Engineer: The target is a DUF5615 domain-containing protein from a Thermoproteota archaeon.

Target sequence: MKVLTVGDLGIRGADDEEVLEAAAGLRVPLLSLDVKDFSRLHVSWLNGRMAHFGIILVSTKSLRILGPGGVAARVVEVLGWYRGQTGWVHYV

Starting nanobody: QVQLVESGGGLVQAGGSLRLSCAASGSISDHGVMGWYRQAPGKQRELVAAIIFEDDTVYADSVKGRFTLSRDNAKNTVYLQMNSLKPEDTAVYYCNVEGFGGYWGQGTQVTVSS

In silico complex, binder last:
Amino acid sequence: MKVLTVGDLGIRGADDEEVLEAAAGLRVPLLSLDVKDFSRLHVSWLNGRMAHFGIILVSTKSLRILGPGGVAARVVEVLGWYRGQTGWVHYV
Amino acid sequence: QVQLVESGGGLVQAGGSLRLSCAASGSISDHGVMGWYRQAPGKQRELVAAIIFEDDTVYADSVKGRFTLSRDNAKNTVYLQMNSLKPEDTAVYYCNVEGFGGYWGQGTQVTVSS
């Protein structure tokens, strides 16, 4: 099961919309630490009736508490919960 | 887990106003997107207004300038002030908190008569 992360695109300063479009084009969920920016994009896409294949947003607080391993485990759970669904956002 | 209760719907004449409330019964301190959606008979559910975190607000084009979304953090409540109501605003209005298992309220009916 594949998830596109912001790290996969590097730190190019790529437009957040370009990142979400790339994930949608690959038909995979997006994982990001840019909670506010991708929350805005999600709402913008809903308003424009456009769909993505899921966004998992991890706060820096959650990453600190859970650690990378804890976050990875939560992501696996989330992908299971939303399997086959589009247009969802989940906060970790 | 968050539970949501909508209120404030009803019947109103065109040009009138209503104020919808959505009270949350649980922690929303890690909230992402909260807002109002509506569904008219035979139509898909559509976004009306959403607040992103504390102060970023998005409105559907059809309601801009007429509807105002606000939040009272002390009461864990989100309000939708609806002014200059039109018959096409007739719908069931739902409150939603995105990203926590897709929790929806039961909805509140708004009917705007001409």
């Amino acid at each position: 099961m594949k998830v596109l992360t912001v790290g996969d695109l590097g730190i190019r300063g790529a437009d957040d919309e370009e990142v979400l479009e790339a994930a949608a084009g690959l038909r995979v969920p997006l994982l990001s630490l840019d909670v506010k920016d991708f929350s805005r994009l999600h709402v913008s896409w809903l308003n424009g009736r456009m769909a993505h294949f899921g966004i998992i947003l991890v706060s820096t607080k959650s990453l600190r508490i859970l650690g990378p391993g804890g976050v990875a485990a939560r992501v696996v759970e989330v992908l299971g919960w939303y399997r086959g669904q589009t247009g969802w956002v989940h906060y970790v | 887990q968050v539970q949501l209760v909508e209120s404030g719907g009803g019947l109103v004449q065109a040009g009138g106003s209503l104020r919808l409330s959505c009270a949350a019964s649980g922690s929303i301190s890690d909230h992402g997107v909260m807002g109002w959606y509506r569904q008219a008979p035979g139509k898909q559910r559509e976004l009306v207004a959403a607040i992103i975190f504390e102060d970023d607000t998005v409105y559907a084009d059809s309601v801009k300038g007429r509807f105002t979304l606000s939040r009272d953090n002390a009461k864990n409540t989100v309000y939708l002030q609806m002014n200059s109501l039109k018959p096409e605003d007739t719908a069931v209005y739902y409150c939603n908190v995105e990203g926590f298992g897709g929790y929806w309220g039961q909805g509140t009916q708004v009917t705007v008569s001409s």

Analyst: Every structure here, and every gain, loss or lack of change, is computed rather than measured.

Engineer: What does Gly32Asp/Tyr59Ile/Glu98Tyr do to the binder?

Analyst: The original residues only graze the target: Gly32 at Tyr91, Tyr59 at Asn47, and Glu98 at His42, Leu46 and Tyr91. Computed binding goes down, so the starting nanobody remains the working design. No reliable pose emerges, and the three effects cannot be separated.

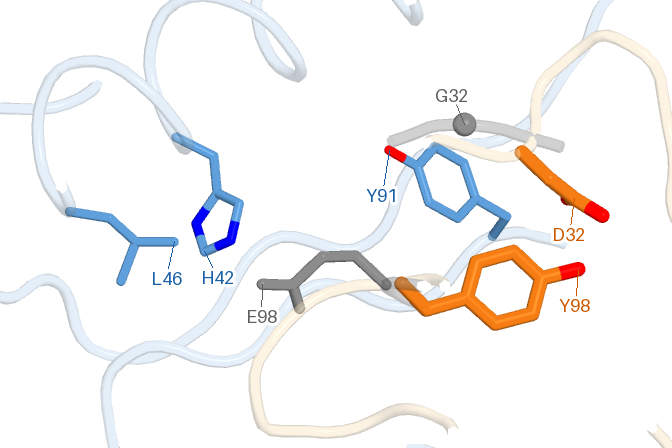
Glu98Tyr and Gly32Asp are overlaid on the earlier pose, with old side chains gray, new ones orange, and target His42, Leu46 and Tyr91 blue. Throughout, dashed lines are the polar contacts of just the one model drawn; the text counts only contacts that most of the models share.

Engineer: What about Gly99Asn, in CDR3?

Analyst: Gly99 lies lightly against the target strand at Val89, His90 and Tyr91. The variant is a poorer predicted binder and is dropped. Its placement is uncertain, but there may be little room for a side chain beside that strand.

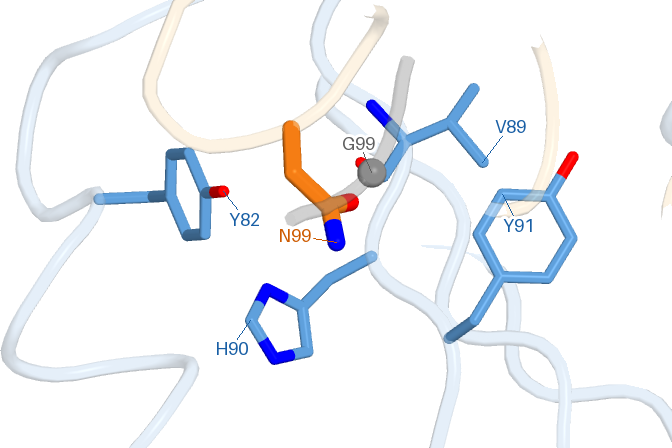
Gly99Asn is shown with target Tyr82, Val89, His90 and Tyr91.

Engineer: And Val58Phe, in CDR2?

Analyst: Val58 rests on Val43 in a target helix. The mutation is predicted to improve binding and enters the working design. Phe58 keeps that contact and reaches target Asn47, which binder Leu47 lets go. The larger ring probably covers more of the helix face.

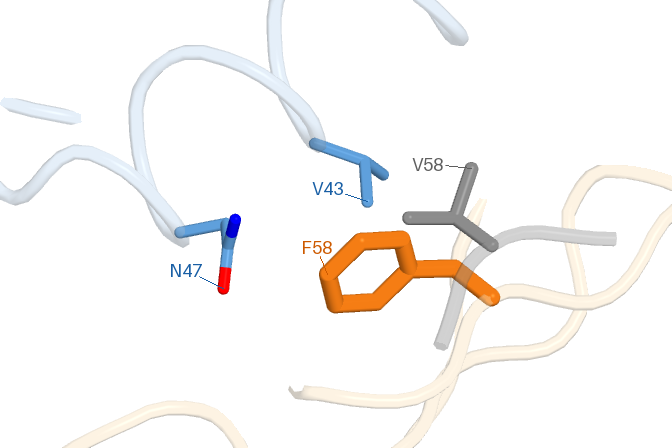
Val58Phe is shown with target Val43 and Asn47.

Engineer: How does Ile52Leu/Phe53Lys fare in the same loop?

Analyst: Ile52 sits against target Ser39, Arg40 and Val43, and Phe53 against target Val35 and Lys36. Computed binding goes down sharply, and the pair is discarded. There is no dependable pose to inspect, though a lysine near the target's Lys36 and Arg40 could suffer charge repulsion.

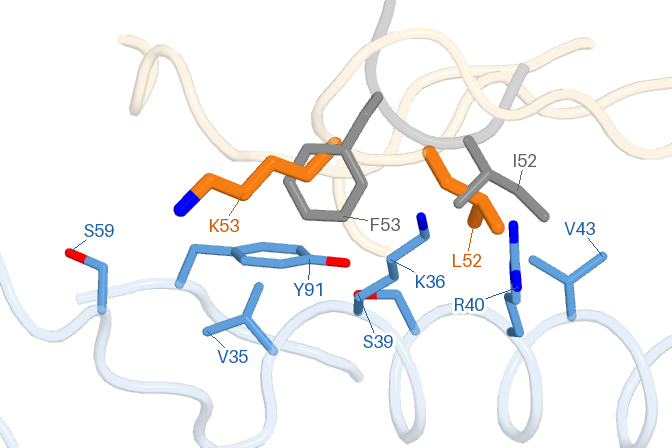
Ile52Leu/Phe53Lys appears with target Val35, Lys36, Ser39, Arg40 and Val43.

Engineer: What happens with Gly32Ser/Phe53Gly?

Analyst: Gly32, in CDR1, brushes target Tyr91, while Phe53 covers target Val35 and Lys36. This step is predicted to impair binding and is not kept. The complex cannot be modelled confidently. Removing the ring may cost packing, but the serine could also contribute.

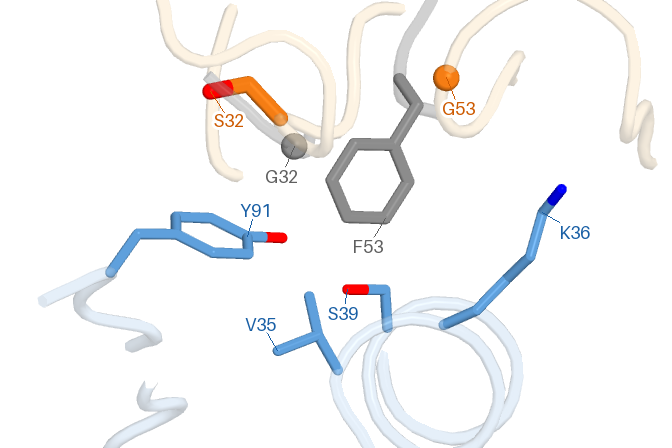
Phe53Gly and Gly32Ser appear with target Val35, Lys36, Ser39 and Tyr91.

Engineer: And Val33Ile/Thr57Ile?

Analyst: Val33, in CDR1, contacts target Val43, and Thr57, in CDR2, has no stable target partner. The result is a far better predicted binder and becomes the working design. Ile33 still meets Val43, and Ile57 remains without a partner. Elsewhere, binder Leu47 regains target Asn47, while target Tyr91 gains packing from binder Phe53 and a backbone-to-backbone hydrogen bond with binder Gly99. The pair may seat the nanobody more snugly, though neither mutation can be credited alone.

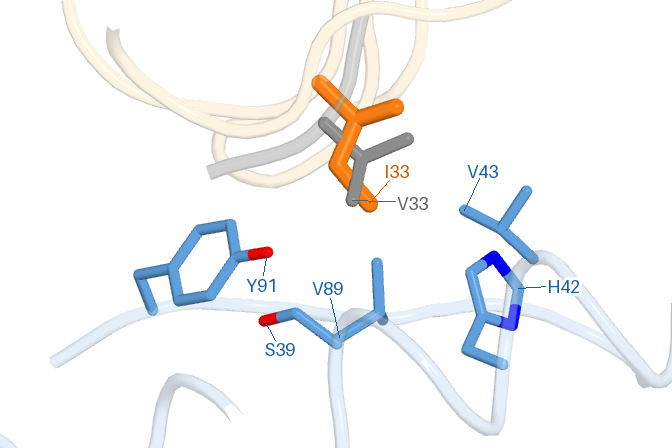
Val33Ile is shown with target Ser39, His42, Val43, Val89 and Tyr91.

Engineer: What comes of Ala50Leu/Phe58Asp/Gly101Tyr?

Analyst: Ala50, in CDR2, makes no lasting target contact. Phe58 lies on target Val43 and Asn47, and the backbone of Gly101, in CDR3, hydrogen-bonds to target Tyr82. Computed binding goes down steeply, so none is retained. No trustworthy pose results. Replacing a ring with a charge beside nonpolar Val43 is one plausible cost.

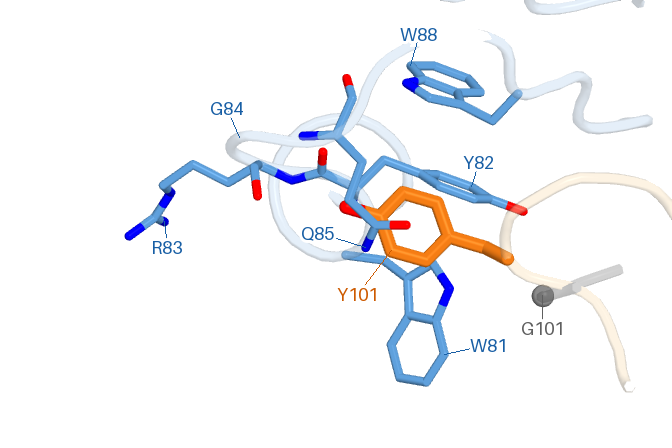
Gly101Tyr is overlaid on the earlier pose near target Trp81, Tyr82 and Trp88.

Engineer: How about Phe53Asn/Phe100Ser/Gly102Ser?

Analyst: Phe53 now leans on target Val35 and Tyr91. In CDR3, Phe100 also meets Tyr91, and Gly102 skims target Tyr82. Computed binding goes up, and all three carry forward. Asn53 hydrogen-bonds to target Ser39, and binder His31 settles onto Val35 and Tyr91. The new serines touch the target only lightly, while binder Leu47 loses target Asn47 and binder Glu98 loses target His42. The new bond and histidine packing may outweigh those losses.

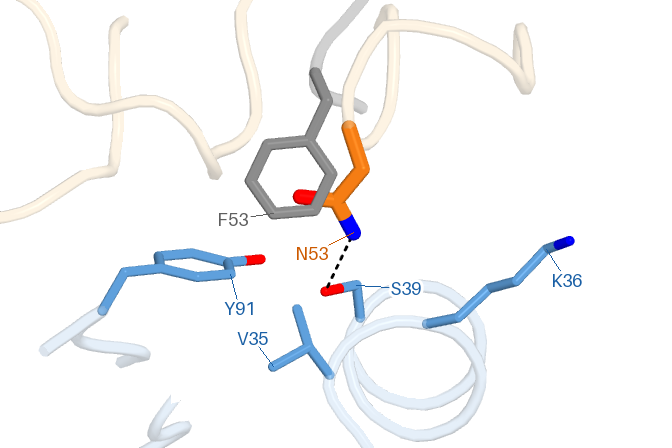
Phe53Asn appears with target Val35, Lys36, Ser39 and Tyr91.

Engineer: What does Gly99Tyr/Gly101Ala do?

Analyst: Gly99 makes the backbone bond to target Tyr91, and Gly101 grazes target Tyr82 and His90. This is a much poorer predicted binder, so the working design stands. The backbone bond survives, Ala101 still brushes Tyr82, and the backbone of binder Ser100 gains a bond to His90. Those contacts do not explain the drop. Perhaps the loop needs conformations that glycine adopts most easily.

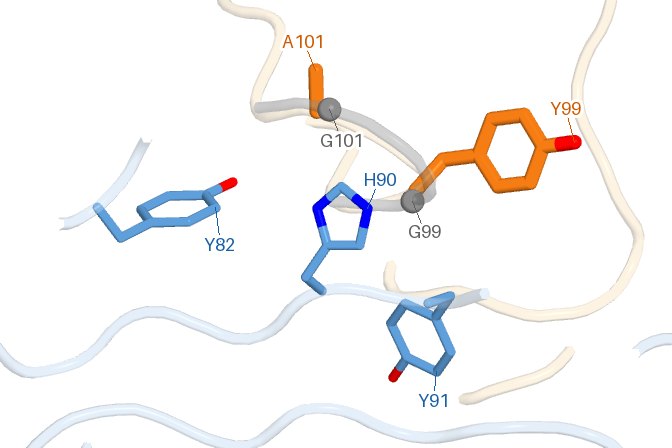
Gly99Tyr/Gly101Ala is shown with target Tyr82, His90 and Tyr91.

Engineer: And Gly101Leu by itself?

Analyst: Gly101 has just those light contacts with target Tyr82 and His90. The mutation is predicted to impair binding severely and is dropped. Leu101 finds no steady partner, although binder Ser100 again bonds to His90. This suggests that the glycine matters for its small size or backbone freedom.

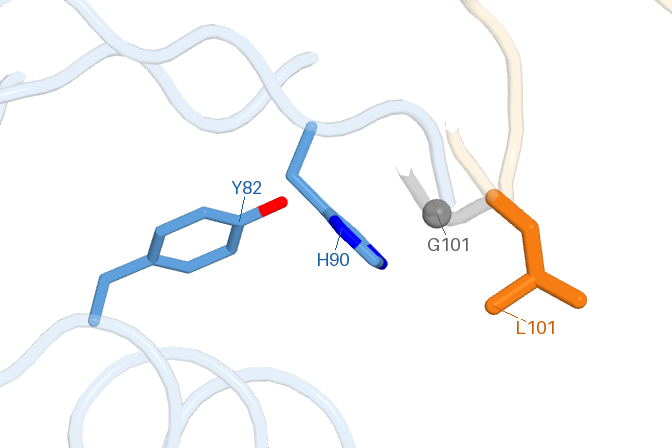
Gly101Leu is shown with target Tyr82 and His90.

Engineer: Where does Ile33Phe/Asp56Pro/Gly99Ala lead?

Analyst: Ile33 touches target Val43, Asp56 in CDR2 forms a salt bridge with target Arg40, and Gly99 bonds to target Tyr91. Computed binding goes far down, and the step is set aside. The pose is unresolved. Proline cannot keep the salt bridge, and either of the other mutations might crowd the interface.

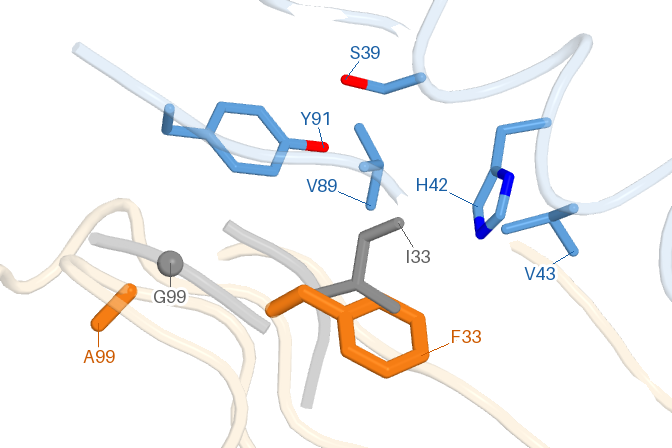
Ile33Phe and Gly99Ala are overlaid on the earlier pose near target His42, Val43, Val89 and Tyr91.

Engineer: What about Gly32Asp/Phe58Ile?

Analyst: Gly32 skims target Tyr91, and Phe58 spans target Val43 and Asn47. The pair makes a far poorer predicted binder and is not adopted. It has no reliable placement. Losing the ring plausibly hurts, given the earlier comparison with valine, but the aspartate may share the blame.

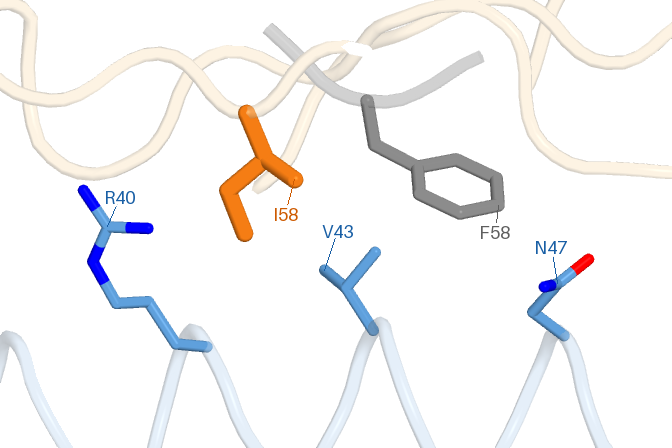
Phe58Ile appears with target Arg40, Val43 and Asn47.

Engineer: And Met34Leu, in CDR1?

Analyst: Met34 has no regular contact with the target. Computed binding is essentially unchanged, and the working design keeps methionine. Leucine makes no steady contact either, so this conservative swap probably goes unfelt at the interface.

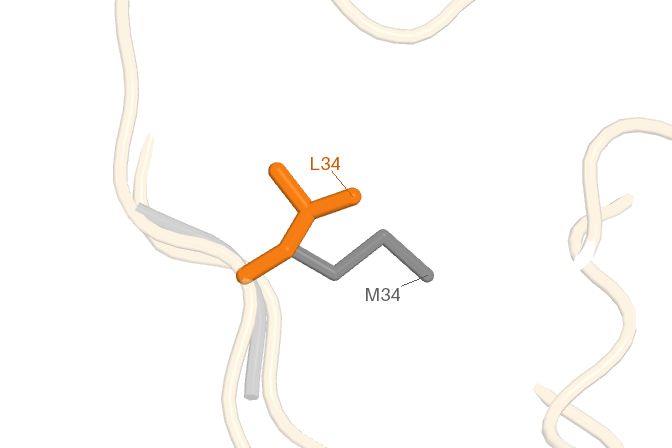
Met34Leu is shown with no target residue near enough to draw.

Engineer: How does His31Tyr/Phe58Ala/Ser100Leu turn out?

Analyst: His31 rests on target Val35 and Tyr91, Phe58 covers target Val43 and Asn47, and Ser100 brushes target His90 and Tyr91. The step is predicted to impair binding greatly and is discarded. No clear pose emerges. Alanine probably cannot replace the ring's packing, though its effect is not isolated.

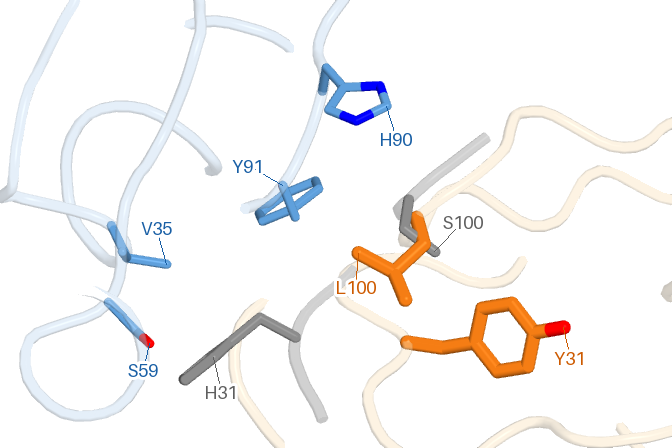
His31Tyr and Ser100Leu are overlaid on the earlier pose near target Val35, Ser59, His90 and Tyr91.

Engineer: What of Asp30Thr/Gly32Leu/Ser100Asp?

Analyst: Asp30, in CDR1, forms a salt bridge with target Lys61. Gly32 and Ser100 graze target Tyr91, the serine also reaching His90. Computed binding goes down, leaving the working design as it is. Thr30 has no stable partner, Leu32 just reaches Tyr91, and Asp100 lightly touches target Trp81, His90 and Tyr91. The lost charge pair is a likely contributor.

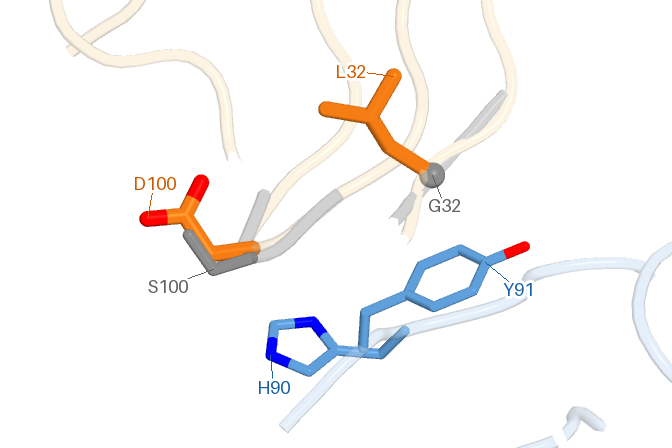
Ser100Asp and Gly32Leu appear with target His90 and Tyr91.

Engineer: And Phe58His/Gly101Glu?

Analyst: Phe58 lies across target Val43 and Asn47, and Gly101 skims target Tyr82 and His90. The variant is a much poorer predicted binder and is dropped. His58 retains only Val43, and Glu101 has no lasting contact. Binder Leu47 gains a backbone hydrogen bond to Asn47, but binder Glu98 loses target Val89. Replacing the glycine might suffice to explain this, and reduced packing at 58 may add to it.

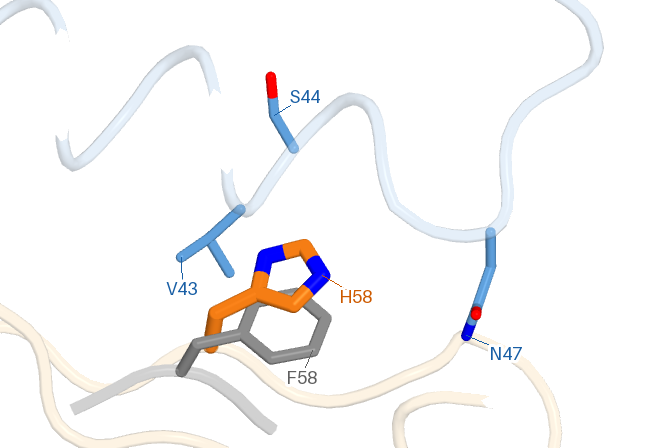
Phe58His is shown with target Val43, Ser44 and Asn47.

Engineer: What does Ile52Leu do alone?

Analyst: Ile52 currently sits against target Ser39 and Val43. The mutation is predicted to impair binding, so isoleucine stays. Leu52 keeps both contacts and adds target Arg40, but binder His31 leaves target Val35 and Tyr91, and binder Asn53 loses its bond to Ser39. Moving the side chain's branch point seems to unsettle its neighbours.

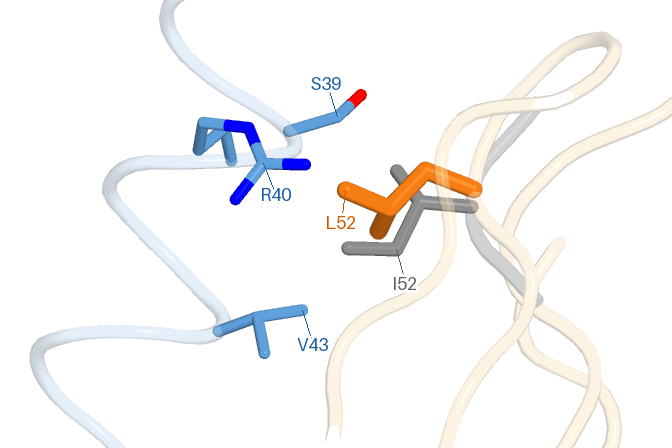
Ile52Leu appears with target Ser39, Arg40 and Val43.

Engineer: How about Ile28Leu/Gly32Asn, in CDR1?

Analyst: Ile28 has no steady target partner, and Gly32 brushes target Tyr91. Computed binding goes up, and both join the working design. Their own contacts stay much the same. However, binder Glu98 regains its hydrogen bond and packing with target His42, and binder Ser100 bonds to the Tyr91 backbone, while framework Tyr37 loses target Leu46. The benefit may be indirect, through CDR3 positioning, and could come from either mutation.

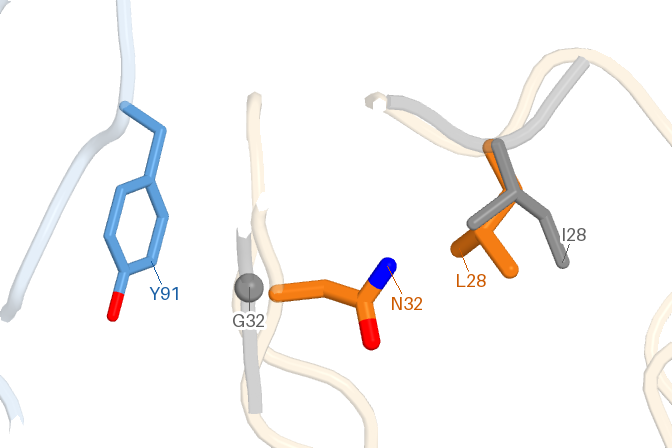
Gly32Asn and Ile28Leu are shown with target Tyr91.

Engineer: Which design is best overall?

Analyst: That one, which carries Ile28Leu/Gly32Asn/Val33Ile/Phe53Asn/Thr57Ile/Val58Phe/Phe100Ser/Gly102Ser. It is a far better predicted binder than the start, with a confidently modelled interface.

Final sequence: QVQLVESGGGLVQAGGSLRLSCAASGSLSDHNIMGWYRQAPGKQRELVAAIINEDDIFYADSVKGRFTLSRDNAKNTVYLQMNSLKPEDTAVYYCNVEGSGSYWGQGTQVTVSS

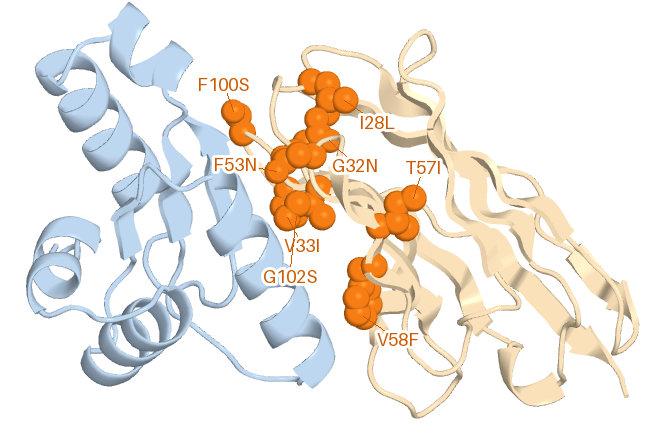
The whole final complex shows the target in pale blue, the binder in pale orange, and side chains that differ from the start as orange spheres.

Engineer: So what does this target want from a binder?

Analyst: The predictions favor hydrophobic cover for target Val43, supplied by binder Ile33, Ile52 and Phe58. Single mutations support phenylalanine over valine at 58 and isoleucine over leucine at 52. Nearby, binder His31 lays its ring against target Val35 and Tyr91.

Around that patch, the favored design offers polar partners. Binder Asp30 and Asp56 pair with target Lys61 and Arg40, while binder Gln44, Asn53 and Glu98 hydrogen-bond to target Arg49, Ser39 and His42, respectively. Binder Gly99 and Ser100 hold the backbone of target Tyr91. Most of these roles rest on modelled contacts or grouped mutations.

The predictions also favor keeping glycine at binder positions 99 and 101, since every variant replacing either has lower computed binding. With less certainty, they argue against removing the aspartates at 30 and 56 or putting a small or charged side chain at 58.